The target was a polyketide cyclase/dehydrase and lipid transport protein from Bacilli.

Target sequence: MKFSFELKTDATLEQVWGLYEDVNKWFSWESDLEDISLESEFKTGTHGTMKLVGRPQVTFVLESVTTNKEFTNKTIIPSIGEIYFSHEISKIDDKTLVKHSVEFVPLNRKAISEDLGLVSQVFSSVPKSVFSLLEVANG

Starting antibody Fv, with the heavy (HC) and light (LC) chains each numbered sequentially: VH: QVQLVQSGAEVKKPGASVKVSCETSGYTLKLKSASWVRQAPGHGLEWMGWILTRNGKTNYAQKLQGRVTMTTDTSTSTAYMELRSLRSDDTAVYYCARMEGGEKLEIYWGQGTLVTVSS VL: DIQMTQSPSSVSASVGDRVTITCRASQGSFLNDAWFQHKPGKAPKLLIYAADSLGSGVPSRFSGSGSGTDFTLTISSLQPEDFATYYCQQYFNGRATFGQGTRLEIK

Co-folded model of the target and the binder:
């Protein structure tokens, strides 16, 4: 089950990517972020931790990283499933398209309509985060 | 040991404001965020809101929107909650709380501040 | 904000009894469910977070379970110190809501 939000910007691919690859800059566009760290470089397979206000600290792995194209971080929720946070950028008509997505993959079952509340709750902050990201990227 | 020490009890008239302070004492614990909860006599717990220190972002309970302001002072590790246009049903014990992440979630609470609103 | 409804509003039980308290949310949540214990004159205490995780220093006789809109707190064998008011809580859209509370009294 996947939700996506996308916007176009005058910012370049490199301007947006610069805000992704330096996790210390995530504070500028993730407004609920209390803390973030990576165990290694911003690359496929790197593990990290993230703390959002009012929530427990979570761990994640960078499932995939492709410079100037996309990155996806994954959080495993024991006995429940996996959540993928995808961040894609591409060039369209002299502008940059930015697309953020949340995907929930239930453990050992198909997604059902009861999962909608859960996935929509996780996704609810994504559109505002994209607006904030593009505001910072444009300077 | 981390302690949250709140300001003392207050008595206010309807229409006044109150500002409750919550100071963190503890050698290494930086104030990153604070939450506020209240309980009126004979009623359950009511979540009021939170503040994130680094950017001043707040989220308030919908019924308190427009009447409450939460702030922090990092130099003194103090969180503040101001409630304006007080009514008699704002009489409550007000608690500050801080959530700390790690292997297990830990919540540190203030001792509570009784605010009484009476004419 | 979401609506939270607890059942029962009060329960009378004896030491050693098994007690289950149920909470229903108006919308489903993901790892945003918590249970709190509150005694008069004391600050609230976190018991369960993320649906089934024990808070720091919480005895194993407390357990949480549930999914979507329905979740429960279970006390497997009541102790004298467990007589208190219990609250469920859920976060949604960065805001929290407590249930109305369940008062657990000695029989």
């Amino acid at each position: 089950m996947k939700f996506s939000f996308e916007l176009k910007t005058d910012a370049t691919l490199e301007q947006v990517w610069g805000l992704y690859e330096d996790v210390n800059k995530w504070f500028s566009w993730e407004s609920d972020l209390e803390d973030i760290s990576l165990e290694s470089e911003f690359k496929t397979g790197t593990h990290g931790t993230m703390k959002l206000v009012g929530r427990p600290q979570v761990t994640f792995v960078l499932e995939s990283v492709t410079t100037n194209k996309e990155f996806t971080n994954k959080t495993i929720i024991p006995s429940i499933g996996e959540i993928y946070f995808s961040h894609e950028i591409s060039k369209i008509d002299d502008k940059t398209l930015v697309k953020h997505s949340v995907e929930f993959v239930p453990l050992n079952r198909k997604a059902i309509s009861e999962d909608l509340g859960l996935v929509s709750q996780v996704f609810s902050s994504v559109p505002k985060s994209v607006f904030s990201l593009l505001e910072v990227a444009n300077g | 040991q981390v302690q949250l020490v709140q300001s003392g009890a207050e008595v206010k008239k309807p229409g006044a404001s109150v500002k409750v302070s919550c100071e963190t004492s503890g050698y290494t614990l930086k104030l990153k965020s604070a939450s506020w909860v209240r309980q009126a006599p004979g009623h359950g717990l009511e979540w009021m809101g939170w503040i994130l220190t680094r950017n001043g972002k707040t989220n308030y309970a919908q019924k308190l929107q427009g009447r409450v302001t939460m702030t922090t002072d990092t130099s003194t590790s103090t969180a503040y909650m101001e409630l304006r246009s007080l009514r008699s049903d704002d009489t409550a014990v007000y608690y500050c709380a801080r959530m700390e992440g790690g292997e297990k979630l830990e919540i540190y609470w203030g001792q509570g501040t009784l605010v009484t609103v009476s004419s | 904000d979401i609506q939270m409804t607890q059942s029962p509003s009060s329960v009378s039980a004896s030491v050693g009894d098994r007690v289950t308290i149920t909470c229903r949310a108006s919308q489903g949540s993901f790892l945003n469910d918590a249970w709190f214990q509150h005694k008069p004159g004391k600050a609230p205490k976190l018991l369960i977070y993320a649906a089934d995780s024990l808070g720091s220093g919480v005895p194993s006789r407390f357990s949480g379970s549930g999914s979507g809109t329905d979740f429960t707190l279970t006390i497997s064998s009541l102790q004298p110190e467990d007589f208190a008011t219990y609250y469920c809580q859920q976060y949604f859209n960065g805001r929290a809501t407590f249930g109305q509370g369940t008062r657990l009294e000695i029989k």

All structures and binding effects described here were predicted by computation, and none was measured.

## Trial 1: HC 52 and 105

HC L52->P with HC L105->N reduced predicted binding. HC L52 had rested against target D32, E34 and V53, and HC L105 against target P56. The variant could not be placed reliably, so its contacts were unknown, though either edit may have removed useful nonpolar surface. The starting design remained the current lead.

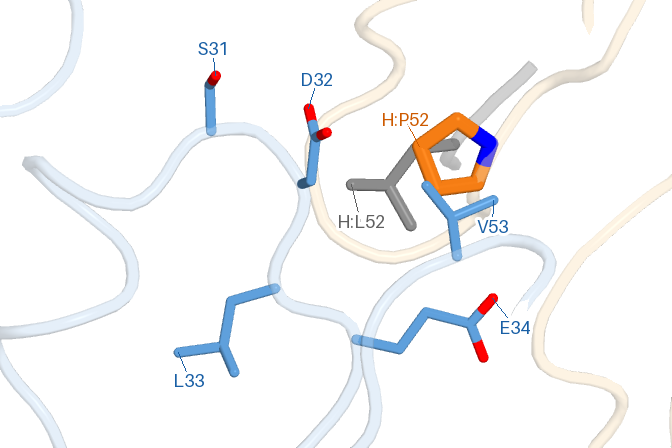
HC L52->P, overlaid on the earlier pose near target D32, E34 and V53, with the old side chain gray, the new one orange and target residues blue. These views use one predicted model apiece and draw its polar contacts as dashes; the discussion ignores those that don't recur across predictions.

## Trial 2: HC 99 and LC 32

HC M99->S and LC N32->D greatly improved predicted binding. The methionine had only grazed the target, whereas the small serine hydrogen-bonded to target K51 and the G54 backbone. LC D32 turned a hydrogen bond with target R55 into a salt bridge. The pose shifted, and HC R54 gave up its hydrogen bonds to the target backbone. Both edits plausibly suited this basic patch, and both entered the current lead.

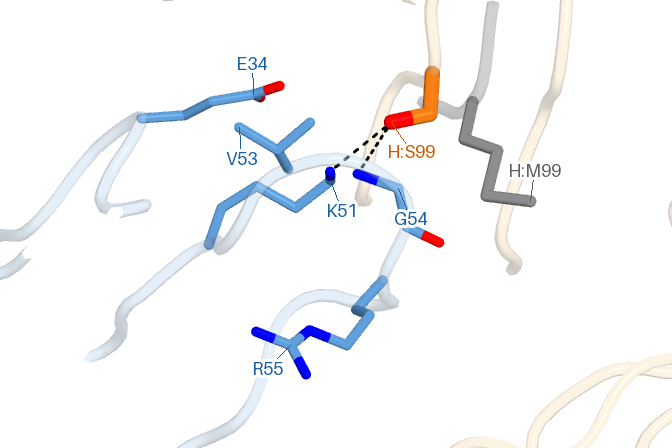
HC M99->S beside target K51, G54 and R55.

## Trial 3: HC 33 and LC 91

With HC S33->N and LC Y91->E, the model found binding far less likely. The asparagine kept serine's hydrogen bond to target E34. LC Y91 had lain against target R55 and made a backbone hydrogen bond to Q121; in a shifted pose, the glutamate instead met target G54 and the R55 backbone. It formed no salt bridge, so burying an unpaired charge may have been costly.

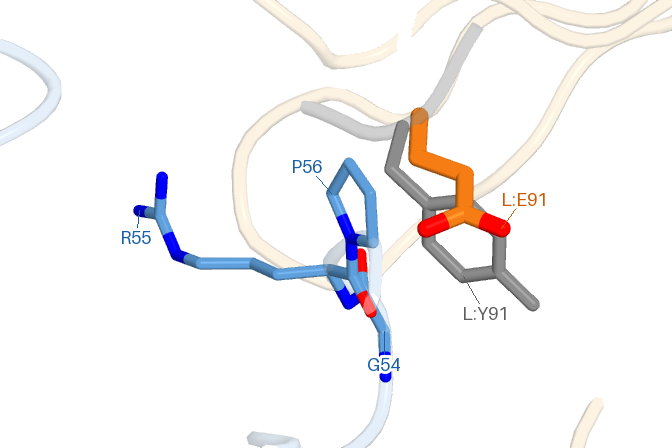
LC Y91->E near target G54, R55 and P56, with the old binder overlaid on the new pose.

## Trial 4: LC 31 and 91

Predicted binding fell after LC L31->Y and LC Y91->H. LC Y31 extended leucine's contact with target I77 to L118 and V122. LC H91, however, traded target R55 and Q121 for G54, and the pose moved, breaking the contact of HC W50 with target D32. The wider hydrophobic contact apparently did not offset these losses.

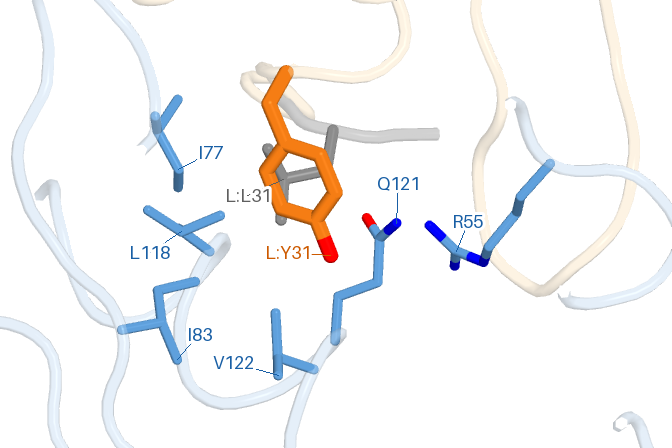
LC L31->Y among target I77, L118 and V122.

## Trial 5: LC 91

LC Y91->L alone left predicted binding essentially unchanged. Leucine preserved the contact with target R55 and the backbone hydrogen bond to Q121, although a few neighboring contacts lapsed. Tyrosine's ring and hydroxyl therefore seemed dispensable if another nonpolar side chain covered the arginine. The current lead kept tyrosine.

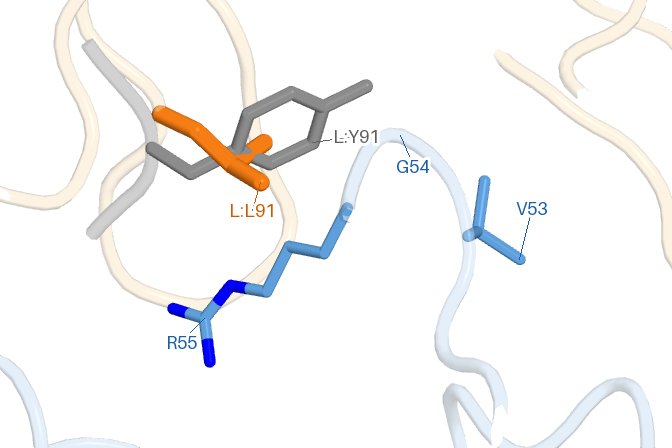
LC Y91->L beside target V53, G54 and R55.

## Trial 6: HC 33 and 57

HC S33->D with HC K57->I sharply reduced predicted binding. The aspartate replaced a hydrogen bond to target E34 with a close approach of like charges. Isoleucine touched target S31 but could not reproduce lysine's hydrogen bond to the S28 backbone, and the pose shifted. Repulsion was a likely contributor, though the edits were not separated.

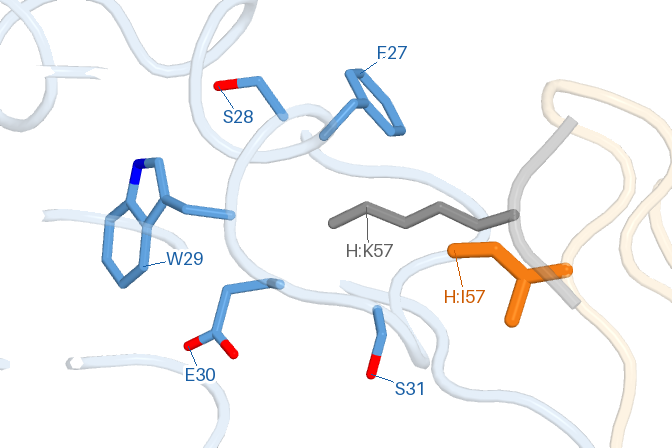
HC K57->I near target S28 and S31.

## Trial 7: HC 30 and 105, LC 91 and 92

HC K30->T, HC L105->M, LC Y91->R and LC F92->H together made binding less likely, by the model. Neither residue at HC 30 engaged the target steadily, and HC M105 kept target P56 but lost R55. LC R91 retained tyrosine's contacts and added target G54, yet brought a positive charge beside R55. LC H92 hydrogen-bonded to target Q121 but lost phenylalanine's contacts with S120 and S124. Any of these interface changes could have contributed.

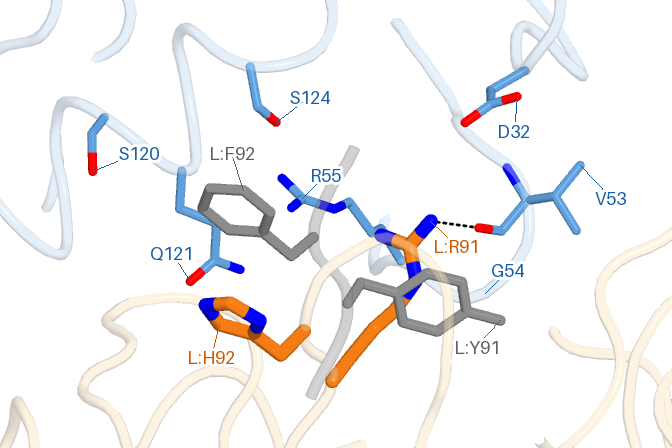
LC Y91->R and LC F92->H near target G54, R55, S120, Q121 and S124.

## Trial 8: HC 33 and 101

A large drop in predicted binding followed HC S33->E and HC G101->A. HC S33 had hydrogen-bonded to target E34, while HC G101 only brushed target K51 and Q57. No dependable pose emerged. Repulsion from target E34 would fit the earlier aspartate result, but alanine could also have strained CDR-H3.

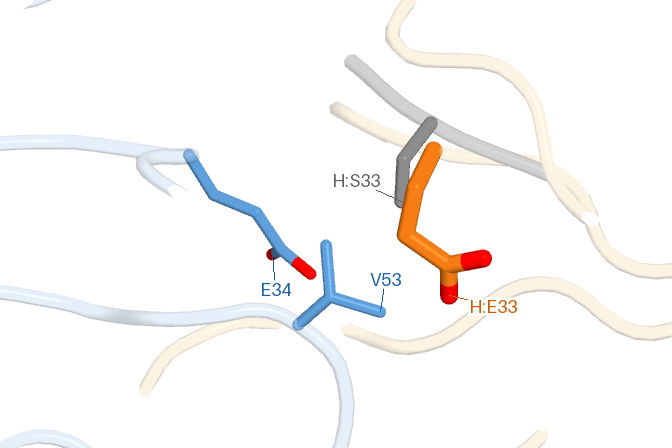
HC S33->E near target E34 and V53.

## Trial 9: LC 91

LC Y91->W improved predicted binding. Tryptophan kept tyrosine's contact with target R55 and backbone hydrogen bond to Q121, and also covered V53 and G54. Nearby, LC F30 gained contacts with target I77, I83 and F104, while a few others lapsed. The broad indole probably covered this target loop more fully than tyrosine or leucine, without adding charge. The edit joined the current lead.

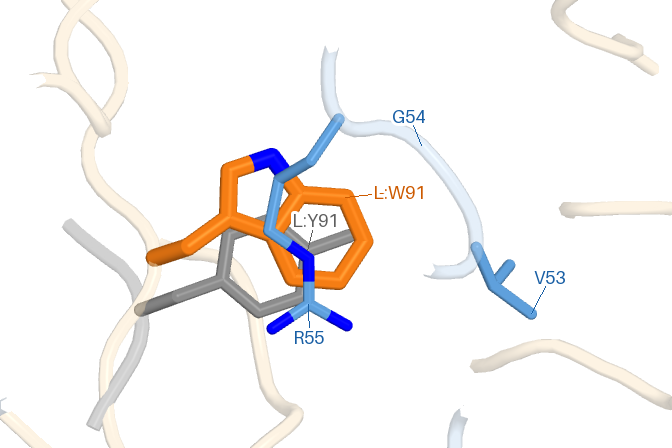
LC Y91->W against target V53, G54 and R55.

## Trial 10: LC 94

The model rated LC G94->Y as less likely to bind. Glycine had made only marginal contact with target D32 and R55, and tyrosine did little more with D32 and S125. Meanwhile HC W50 lost target D32, and HC L52 lost target L33. The added bulk may have disturbed the fit without finding a surface of its own.

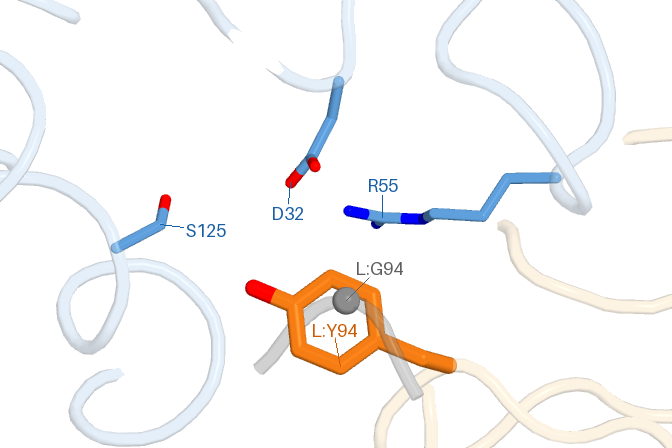
LC G94->Y near target D32, R55 and S125.

## Trial 11: HC 33, LC 28, 32 and 49

Combining HC S33->G, LC G28->R, LC D32->N and LC Y49->S reduced predicted binding severely. LC R28 reached the target E114 backbone, a hydrogen bond glycine had lacked. However, HC G33 lost target E34 and V53, LC N32 moved from target R55 to P56, and LC S49 scarcely reached the P56 that tyrosine had covered. A peripheral gain seemed poor compensation for these central losses.

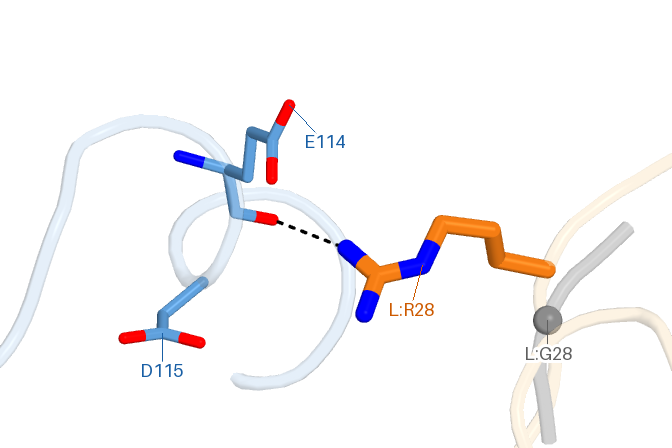
LC G28->R near target E114 and D115, with the old binder overlaid on the new pose.

## Trial 12: HC 31, 33, 52 and 57

HC L31->D, HC S33->A, HC L52->M and HC K57->R made the design more likely to bind, by the model. HC 31 had no stable contact before or after. HC A33 fitted against target E34 and V53, hydrogen-bonding to E34 through its backbone, so serine's hydroxyl appeared unnecessary. HC M52 kept target D32 and E34 but lost L33 and V53.

HC K57 had by then touched only target S31, whereas the longer arginine also lay along S28 and hydrogen-bonded to its backbone. That reach may have helped, but no edit was isolated. All four passed into the current lead.

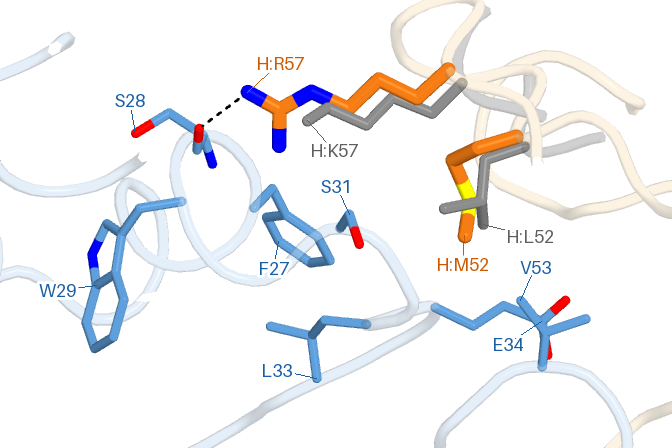
HC L52->M and HC K57->R near target S28, S31, E34 and V53.

## Trial 13: HC 31 and 99, LC 91 and 92

Predicted binding was much reduced by HC D31->K, HC S99->Q, LC W91->L and LC F92->D. HC 31 again made no lasting contact. HC Q99 kept the hydrogen bond to target G54 but lost K51. LC L91 retained only target G54, and LC D92 largely withdrew from target S120, Q121 and S124. Leucine had been tolerated at LC 91 earlier, so the size of the drop probably reflected several losses together.

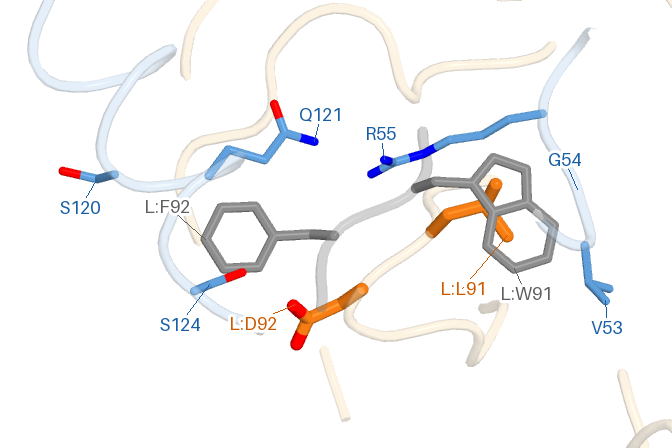
LC W91->L and LC F92->D near target V53, G54, R55, S120, Q121 and S124.

## Trial 14: LC 29

LC S29->A made no appreciable difference to predicted binding. Alanine kept the contact with target L118 and added G117. The hydrogen bond to target Q121 survived because it came from the binder's backbone, which likely explained the tolerance. Serine stayed in the current lead.

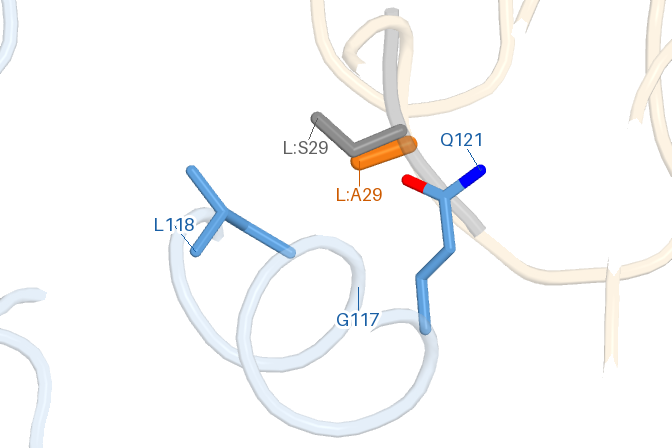
LC S29->A beside target G117, L118 and Q121.

## Trial 15: HC 102 and LC 49

HC G102->R with LC Y49->E lowered predicted binding. HC R102 turned glycine's faint contact with target Q57 into a hydrogen bond, though only through its backbone. LC E49 still touched target P56, but a carboxylate is generally a poorer partner for proline than an aromatic ring. HC S99 also lost its bond to target G54, and LC D32 lost target R55, suggesting a looser hold on that loop.

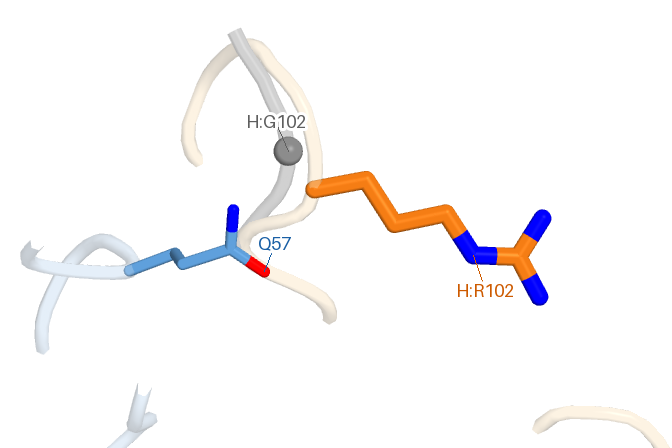
HC G102->R beside target Q57.

## Trial 16: LC 32 and 91

LC D32->Y and LC W91->E left the design far less likely to bind, by the model. LC Y32 met target P56 instead of R55. LC E91 stayed against target G54 and R55, bonding to the R55 backbone, but lost V53 and Q121 as the pose shifted. Again glutamate formed no salt bridge, suggesting that a nearby arginine did not by itself make this a good site for an acid.

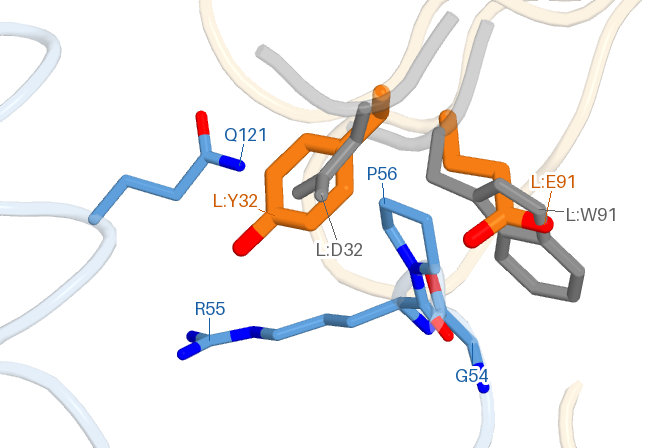
LC W91->E and LC D32->Y near target G54, R55, P56 and Q121, with the old binder overlaid on the new pose.

## Trial 17: HC 57 and 102

After HC R57->Y and HC G102->S, predicted binding was about the same. Tyrosine kept target S31 but lost arginine's contact and hydrogen bond with S28. HC S102 and its neighbor HC G101 gained backbone hydrogen bonds to target Q57, while some LC contacts lapsed. Gains and losses may have canceled, and neither edit was kept.

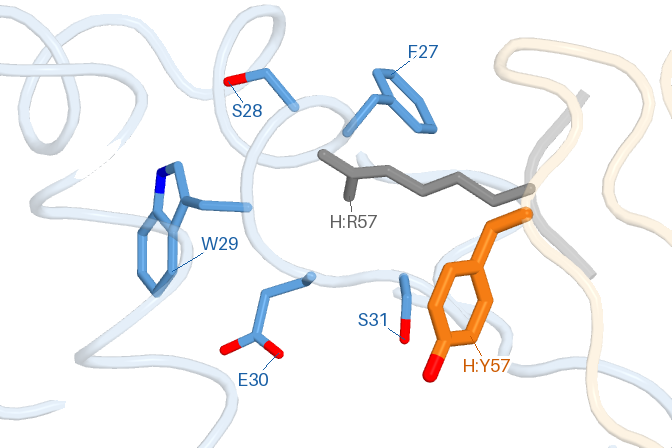
HC R57->Y near target S28 and S31.

## What the predictions favored

The best design came from trial 12. It had a confidently modelled interface and far better predicted binding than the start, carrying HC L31->D, S33->A, L52->M, K57->R and M99->S, plus LC N32->D and Y91->W.

Final sequence: VH: QVQLVQSGAEVKKPGASVKVSCETSGYTLKDKAASWVRQAPGHGLEWMGWIMTRNGRTNYAQKLQGRVTMTTDTSTSTAYMELRSLRSDDTAVYYCARSEGGEKLEIYWGQGTLVTVSS VL: DIQMTQSPSSVSASVGDRVTITCRASQGSFLDDAWFQHKPGKAPKLLIYAADSLGSGVPSRFSGSGSGTDFTLTISSLQPEDFATYYCQQWFNGRATFGQGTRLEIK

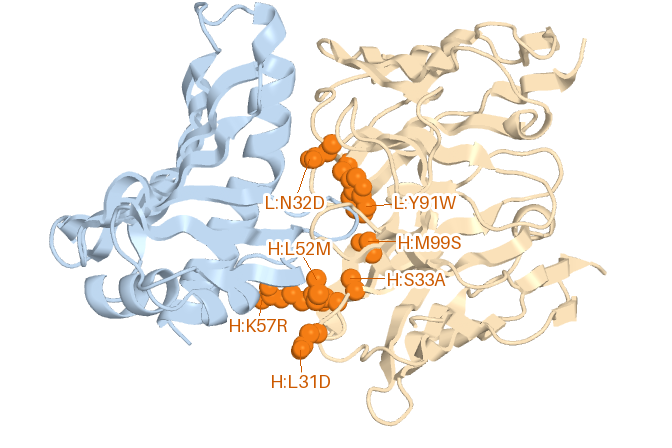
The final complex, with the target pale blue, the binder pale orange and side chains that differ from the start as orange spheres.

The predictions favored a close hold on the target stretch from K51 to P56. Tryptophan at LC 91, the only gain isolated to one edit, covered target V53 to R55. A small polar side chain at HC 99 reached target K51 and G54, and aspartate at LC 32 sat against target R55, although its salt bridge did not persist in the final model. HC L105 and LC Y49 supplied nonpolar surface for target P56.

At the acidic patch of target D32, E34 and D35, the model favored serine or alanine at HC 33, supported by HC W50, HC M52 and a salt bridge from HC K32 to target D35. HC 57 accommodated long side chains (lysine, arginine or tyrosine) beside target S31. On the LC side, hydrophobic F30 and L31 met target I80, I77 and L118, while aromatic LC F92 lay along the target helix at S120 to S124.

The predictions argued against bulk at LC 94 and, less directly because the edits came in combinations, against acids at HC 33, charge at LC 91, proline at HC 52, and loss of LC D32 or the rings at LC 49 and 92. New contacts generally did not improve predicted binding when the hold on target R55 and its neighbors was weakened.